Substitutions in a minibinder against a bacterial tyrosine recombinase

The target, a bacterial tyrosine-type recombinase/integrase or one domain of it: MTRLAPHVSAFLRETLAHQRGASQHTCDSYASSFQLLFEFAAKRLNVSPSSLALEQLDAGMISAFLEYLEDERQNSPETRNVRLAAIRSFFHFLEYREPIALEQIRRVLGIPYKKTDSRLVPYLLEKEVRALLDAPDPTTREGIRDRAMLHLAICGGLRVSELTGLQMTDVALLSMSIRVHGKGRRERALPLWKVTANALRAWIAVRGTARVPELFVNARGDAMSRWGFAYVLKHHVEAASQKCPSLLQKRVSPHVLRHYVPFLTMSCNSTKGLVFRVNM

The starting binder, 68 residues long: MDKRFLIYNLSVLKGLADEEYRAELERRVEALQRNPERASERDLDRAYEVLRRGNPDAARAYERVRRA

The two are predicted to dock like this:
Amino acid sequence: MTRLAPHVSAFLRETLAHQRGASQHTCDSYASSFQLLFEFAAKRLNVSPSSLALEQLDAGMISAFLEYLEDERQNSPETRNVRLAAIRSFFHFLEYREPIALEQIRRVLGIPYKKTDSRLVPYLLEKEVRALLDAPDPTTREGIRDRAMLHLAICGGLRVSELTGLQMTDVALLSMSIRVHGKGRRERALPLWKVTANALRAWIAVRGTARVPELFVNARGDAMSRWGFAYVLKHHVEAASQKCPSLLQKRVSPHVLRHYVPFLTMSCNSTKGLVFRVNM
Amino acid sequence: MDKRFLIYNLSVLKGLADEEYRAELERRVEALQRNPERASERDLDRAYEVLRRGNPDAARAYERVRRA
């Protein structure tokens, strides 16, 4: 019997340590989702919560939990899908770490989201994220800049205002971190994934001397604006859509990029098994 | 050590604590969540001790996170 708490704590450590301050609503949603799941599973098995094992959170248990959410808690399909997204994020984390449970993990990951008939909840698939990150032209200064911005937005979870406000002095590549100036003059240190740090290093190498302290500059040498970044994103979404036509059906905006699950950020560092989801 | 991270960890792990300790742990975690930046080490220790009684494995997992 595999003890559940060590895996849960390791998952939370990795997701939160790499996404500090990036999505308080995502963290709250995850905490809510897991608390509800553990309470449900313990009650359904008629055991104390401290005796829950990983093997007991199989596809049957998760399916029953999702039905409970809709039937007894009167949750919408959208809320059910949010709960399932948190659970899938945990099981994606386990996929790299628990080969003994691989069949269980695959069955849980096979549980479908419900179709929502009034609204499309935007999220990016792994292939769409890869297409988007690969869309900027690596042979041009602007392409190298754009790739670095996209990595920070997607893998770092920065708000557009945080991204465009970064300064050269905020970047500490030797310690693999950046200082992010958040809402209300709050500061946080964001650890950089290797892939993100490499993209930033490439940009700094070709950025050259600029008249402004901001890290990202436009063609005029001025600080990148929110509108400038939105334009850059739209351009690369259009380019990436040639390989992933599904991107045209989504309204990809700067807001969509920052709603990723923290586990997806860790996957960007490894570049293997890259998966991106927007949690609402 | 980021207290917001420790409180987040507690807020999830409390769901694995036995029912006898759940209500007290919930109250302590909720109090910590109201003002995470002002949470004292004593308040964190008291929540930890309740967690330890409700689930020793969860408490050990939390302690490893707290030491990192």

The site is mostly helical. The binder's first helix lies across nonpolar target residues, including L4, A5, V8, L12, L16, A31, F34 and F38, among polar ones such as S9, D28 and Q35. The binder's next loop meets target S50, its second helix reaches target E39, and its fourth runs past target R3.

Every structure and outcome here is a computed prediction, and none has been confirmed by experiment. Each candidate is built from, and compared with, the best design so far, called the incumbent.

1. What does F5Y, which adds a hydroxyl to a ring in the binder's first helix, do? It is predicted to be harmless, and the starting design remains the incumbent. Phenylalanine lies against target L12, R13 and L16, while tyrosine keeps L16 and exchanges the others for R20. Elsewhere, binder E26 gains a hydrogen bond to target Q35, with no net benefit.

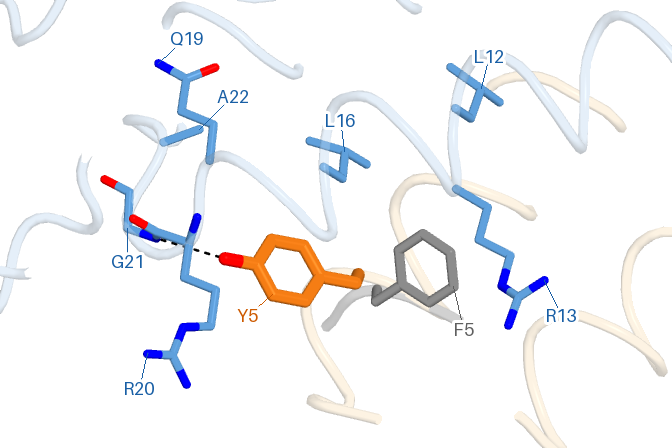
F5Y near target L12, R13, L16 and R20, with the old side chain gray, the new one orange and target residues blue. Only one of the repeated predictions is pictured each time, with dashes for its possible hydrogen bonds; the text follows the consensus of the predictions, so the two can differ.

2. And Y8F, which removes a hydroxyl one turn along? The modelled interface is about as good, so the substitution is not kept. Both rings rest on target L12 and C27, and phenylalanine also reaches L16. The hydroxyl appears dispensable.

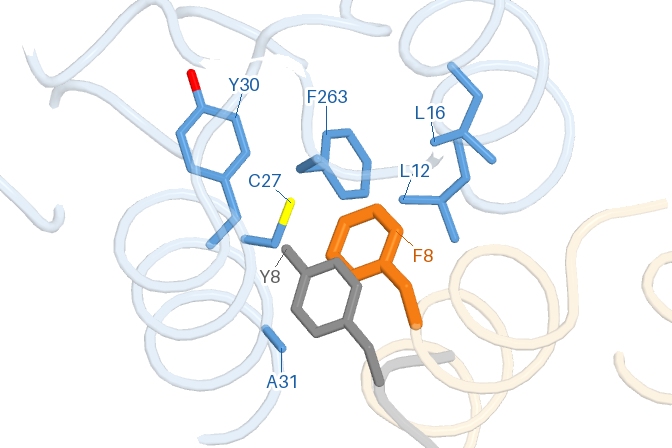
Y8F beside target L12, L16, C27 and Y30.

3. Can valine stand in for leucine in the binder's L16V? The modelled interface deteriorates sharply, and the candidate has no reliable placement on the target. The leucine nestles against target L4, A5 and F38, while its backbone hydrogen-bonds to that of target S50. Valine is shorter and branches next to the backbone, so it probably cannot fill the same space.

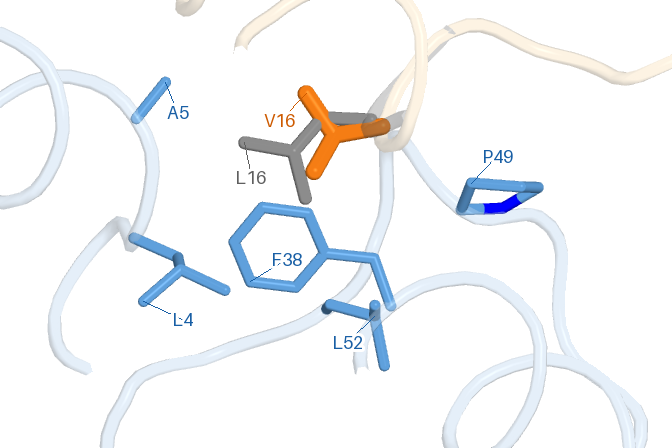
L16V laid onto the earlier pose, among target L4, A5, F38 and P49.

4. How much does one methylene matter in N9Q, in the first helix? The candidate is far superior by the score and becomes the incumbent. Asparagine makes a hydrogen bond to target S9. Glutamine bonds to both that serine's side chain and its backbone, and packs against S9 and L12, while binder L13 also gains contact with S9. The extra reach likely lets the amide pair more fully with the target.

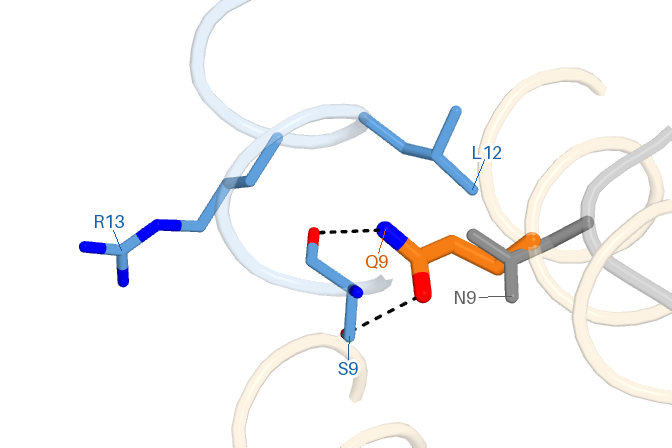
N9Q with target S9, L12 and R13.

5. What follows from combining S11D in the first helix with R22Y in the second? The pair is predicted to be very harmful, leaving no trustworthy model of the complex. In the incumbent, binder S11 only grazes target A31, and binder R22 forms a salt bridge with target E39. Tyrosine cannot supply that charge, and aspartate may be repelled by target D28, but the two effects cannot be separated.

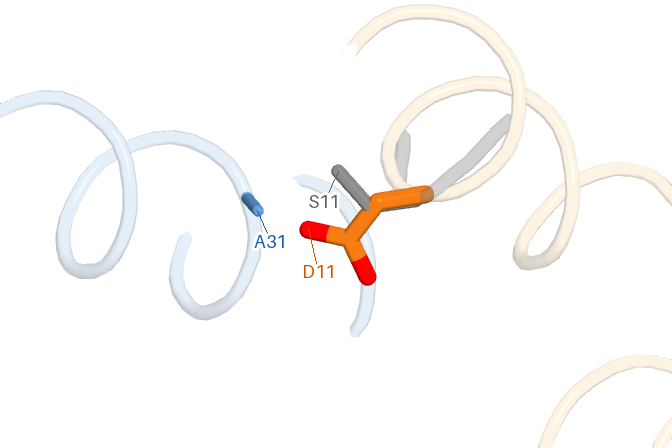
S11D laid onto the earlier pose, next to target A31.

6. What about A17T, in the loop after the first helix, with D57S in the fourth helix? This candidate is plainly inferior by the score. Either residue at 17 just brushes target P49. Serine at 57 still touches target R3 but loses aspartate's salt bridge, a plausible cause of the decline. Binder L16 also gains contact with target L52, and binder L13 loses target S9.

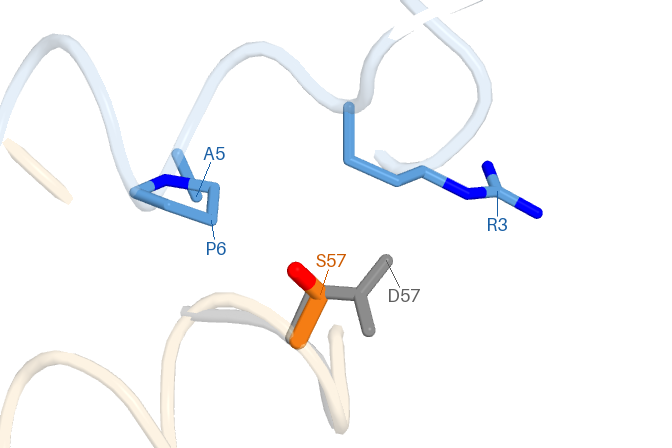
D57S near target R3, A5 and P6.

7. Does Y8F behave differently now that the binder carries Q9? Again it is predicted to be harmless, and the incumbent stays. The ring holds on to target L12 and C27, this time adding Y30. An extra contact need not mean a better design.

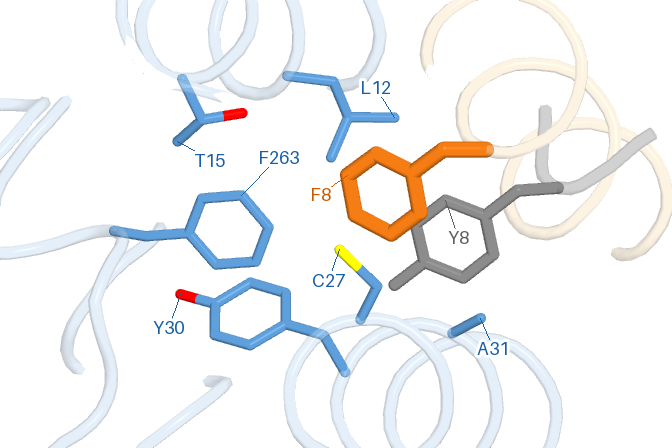
Y8F among target L12, C27, Y30 and A31.

8. What happens when V65A trims a side chain in the fourth helix? The modelled interface is essentially unchanged, and valine is retained. Both residues only skim target S9 and R13, so there seems to be little to lose.

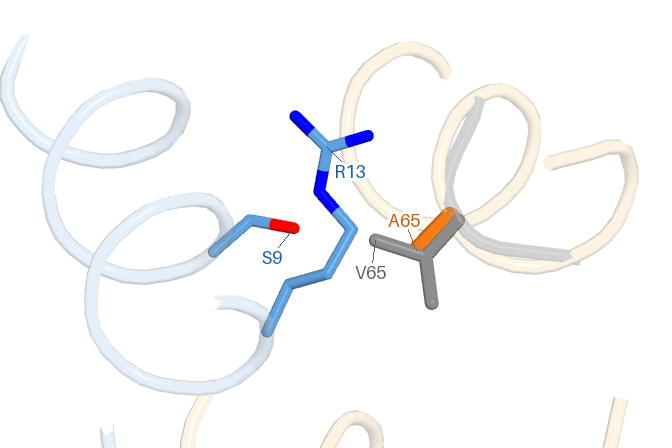
V65A near target S9 and R13, with the old binder laid onto the new pose.

9. How does the loop substitution D18F fare alongside V65T? The modelled interface deteriorates badly, with no dependable pose. Binder D18 hydrogen-bonds to both the backbone and the side chain of target S50, which a phenyl ring cannot do. Since position 65 hardly meets the target, D18F is the likelier cause, though neither substitution is tested alone.

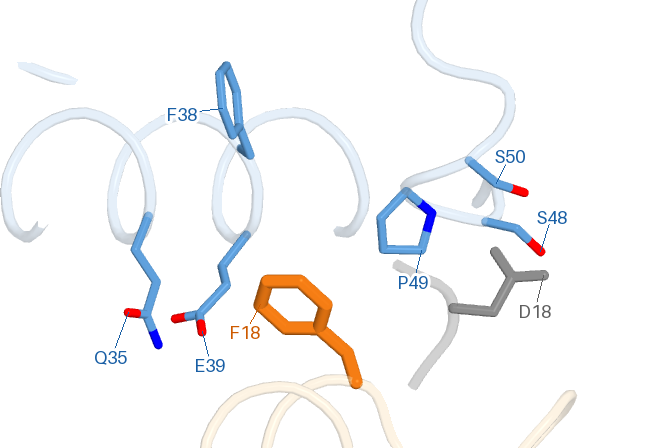
D18F laid onto the earlier pose, near target E39, S48, P49 and S50.

10. What does A17T do by itself? It is level with the incumbent by the score and is not adopted. Contact with target P49 stays marginal, and binder Y8 picks up target L16. This points to D57S as the source of the loss in candidate 6.

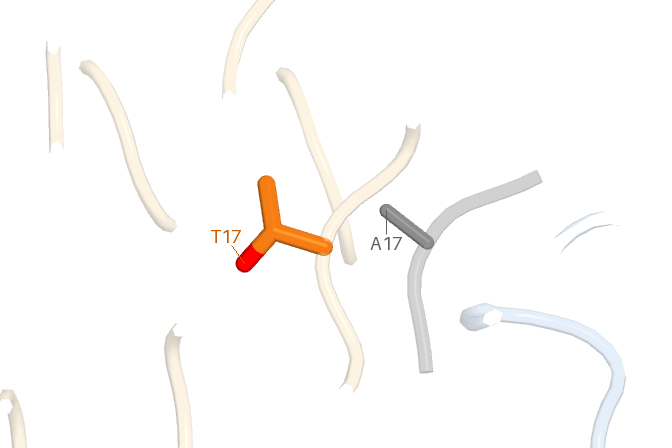
A17T, with no target residue close enough to be drawn.

11. Suppose the first helix takes both F5Y and L16K: what then? The candidate is far inferior by the score and cannot be placed with confidence. F5Y was tolerated in the starting design, so suspicion falls on the lysine. It would bring a charge to the nonpolar patch of target L4, A5 and F38 that leucine covers.

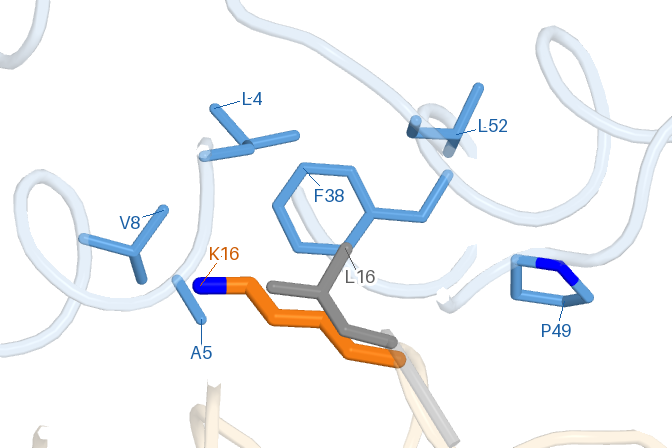
L16K laid onto the earlier pose, among target L4, A5, V8 and F38.

12. How does a large aromatic residue do there, in L16W? It is predicted to be severely harmful, again without a credible pose. Tryptophan is probably too bulky for the space between target L4, A5 and F38, and might disturb the backbone bond to S50. Taken with valine and lysine, it suggests that this spot selects for shape as well as nonpolar character.

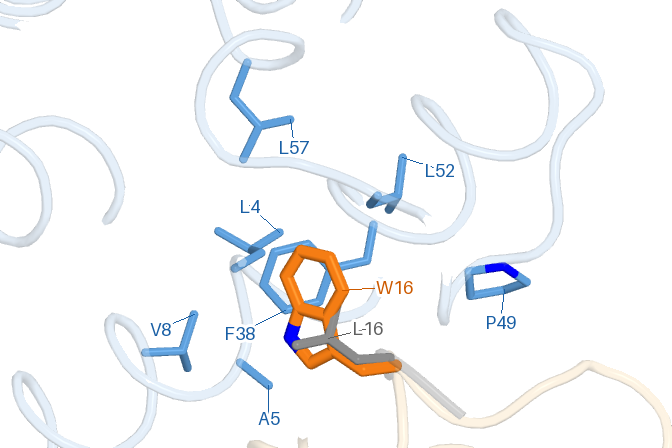
L16W laid onto the earlier pose, among target L4, A5, F38 and L52.

13. What comes of reversing a charge in the first helix with K14E? The modelled interface deteriorates greatly, and no convincing pose emerges. Lysine donates a hydrogen bond to target Q35. Glutamate cannot donate in the same way, and it may also be unwelcome near target E39, one turn beyond Q35.

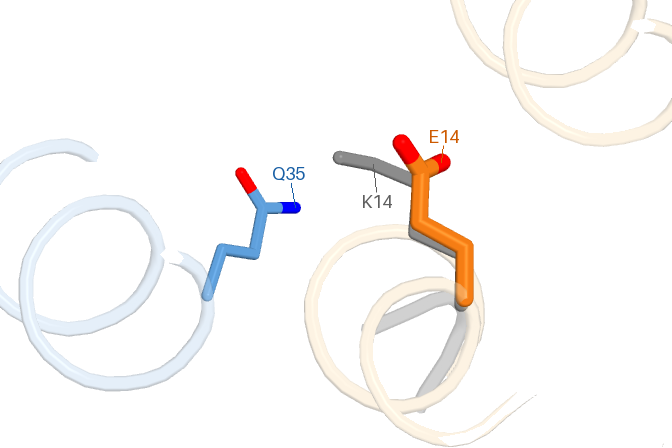
K14E beside target Q35.

14. What if Y8F is joined by S11R? The combination is predicted to be clearly helpful and becomes the incumbent. Binder F8 packs against target L12, L16, C27 and Y30. Where serine scarcely reached target A31, arginine lies along A31 and D28 and forms a salt bridge with D28. Because Y8F alone made no difference, the arginine probably supplies the gain, although the two could cooperate.

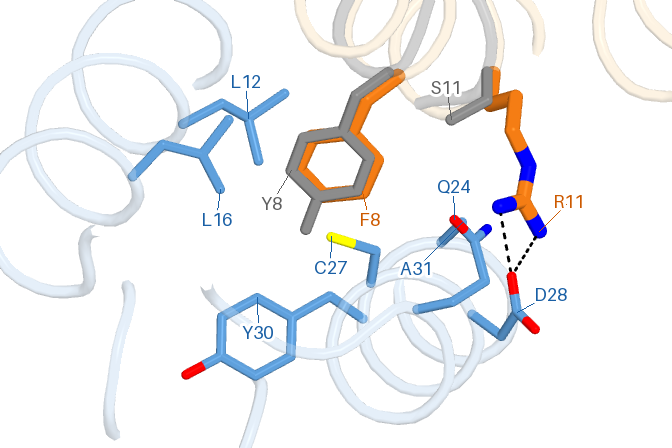
Y8F and S11R with target L12, L16, C27, D28, Y30 and A31.

15. How do G54H in the third helix and A58G in the fourth play out? The candidate is much inferior by the score, with its position on the target unresolved. Binder G54 and A58 make only glancing contact with target S50 and A5, respectively, so lost contacts explain little. Histidine may crowd S50, or glycine may loosen its helix.

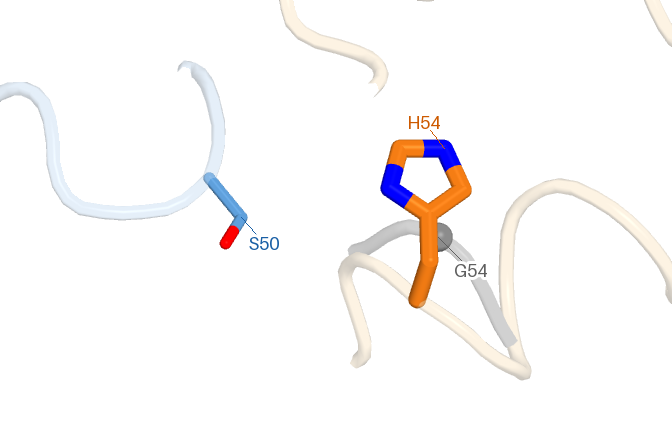
G54H laid onto the earlier pose, next to target S50.

16. What is the effect of swapping a ring for an amide in F5Q? The modelled interface plainly improves, and this candidate takes over as incumbent. Glutamine keeps phenylalanine's contacts with target R13 and L16 but gives up L12, and binder L13 loses target S9. These contacts do not explain the gain, though a flexible polar residue may suit the surface beside target R13.

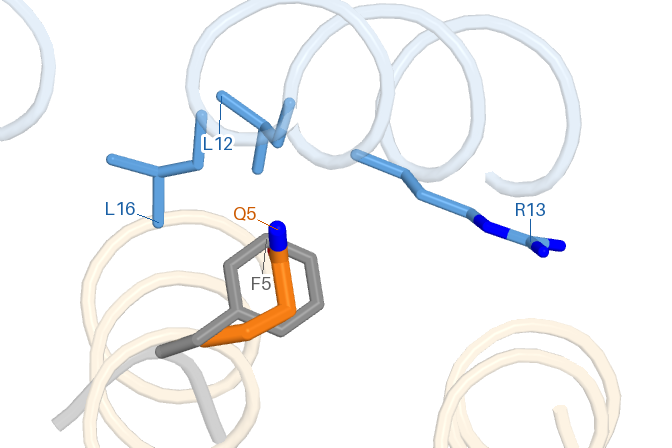
F5Q near target L12, R13 and L16.

The best design overall carries F5Q, Y8F, N9Q and S11R. It is far superior to the start by the score, and its interface is predicted with confidence.

Its sequence: MDKRQLIFQLRVLKGLADEEYRAELERRVEALQRNPERASERDLDRAYEVLRRGNPDAARAYERVRRA

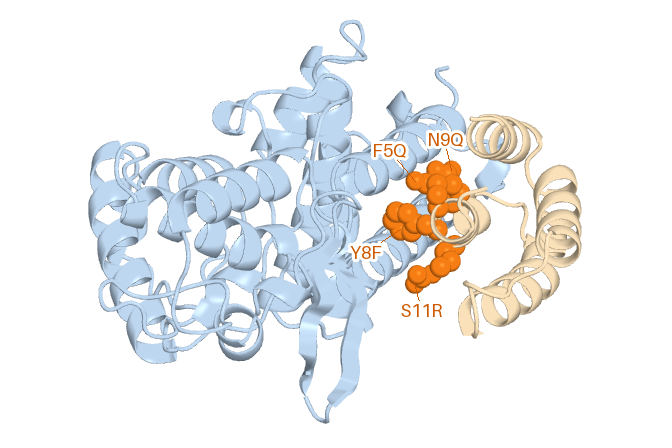
The final complex, with the target pale blue, the binder pale orange and the side chains that differ from the start as orange spheres.

For this target, the predictions favor a binder whose first helix presents a fitted nonpolar face. Leucine at binder position 16 suits target L4, A5 and F38, and either phenylalanine or tyrosine at 8 covers target L12 and C27. Binder V12 and L13 complete that face, though neither is varied here.

Around it, the predictions favor matched polar partners: glutamine at 9 for target S9, arginine at 11 for target D28, lysine at 14 for target Q35, and glutamine over phenylalanine at 5. Evidence from paired substitutions also supports keeping binder D18 for target S50, R22 for target E39 and D57 for target R3. Binder positions 17 and 65 tolerate the small changes tried singly. The predictions disfavor a shorter, bulkier or charged residue at 16, an acid at 14 and possibly at 11, and the combination of histidine at 54 with glycine at 58.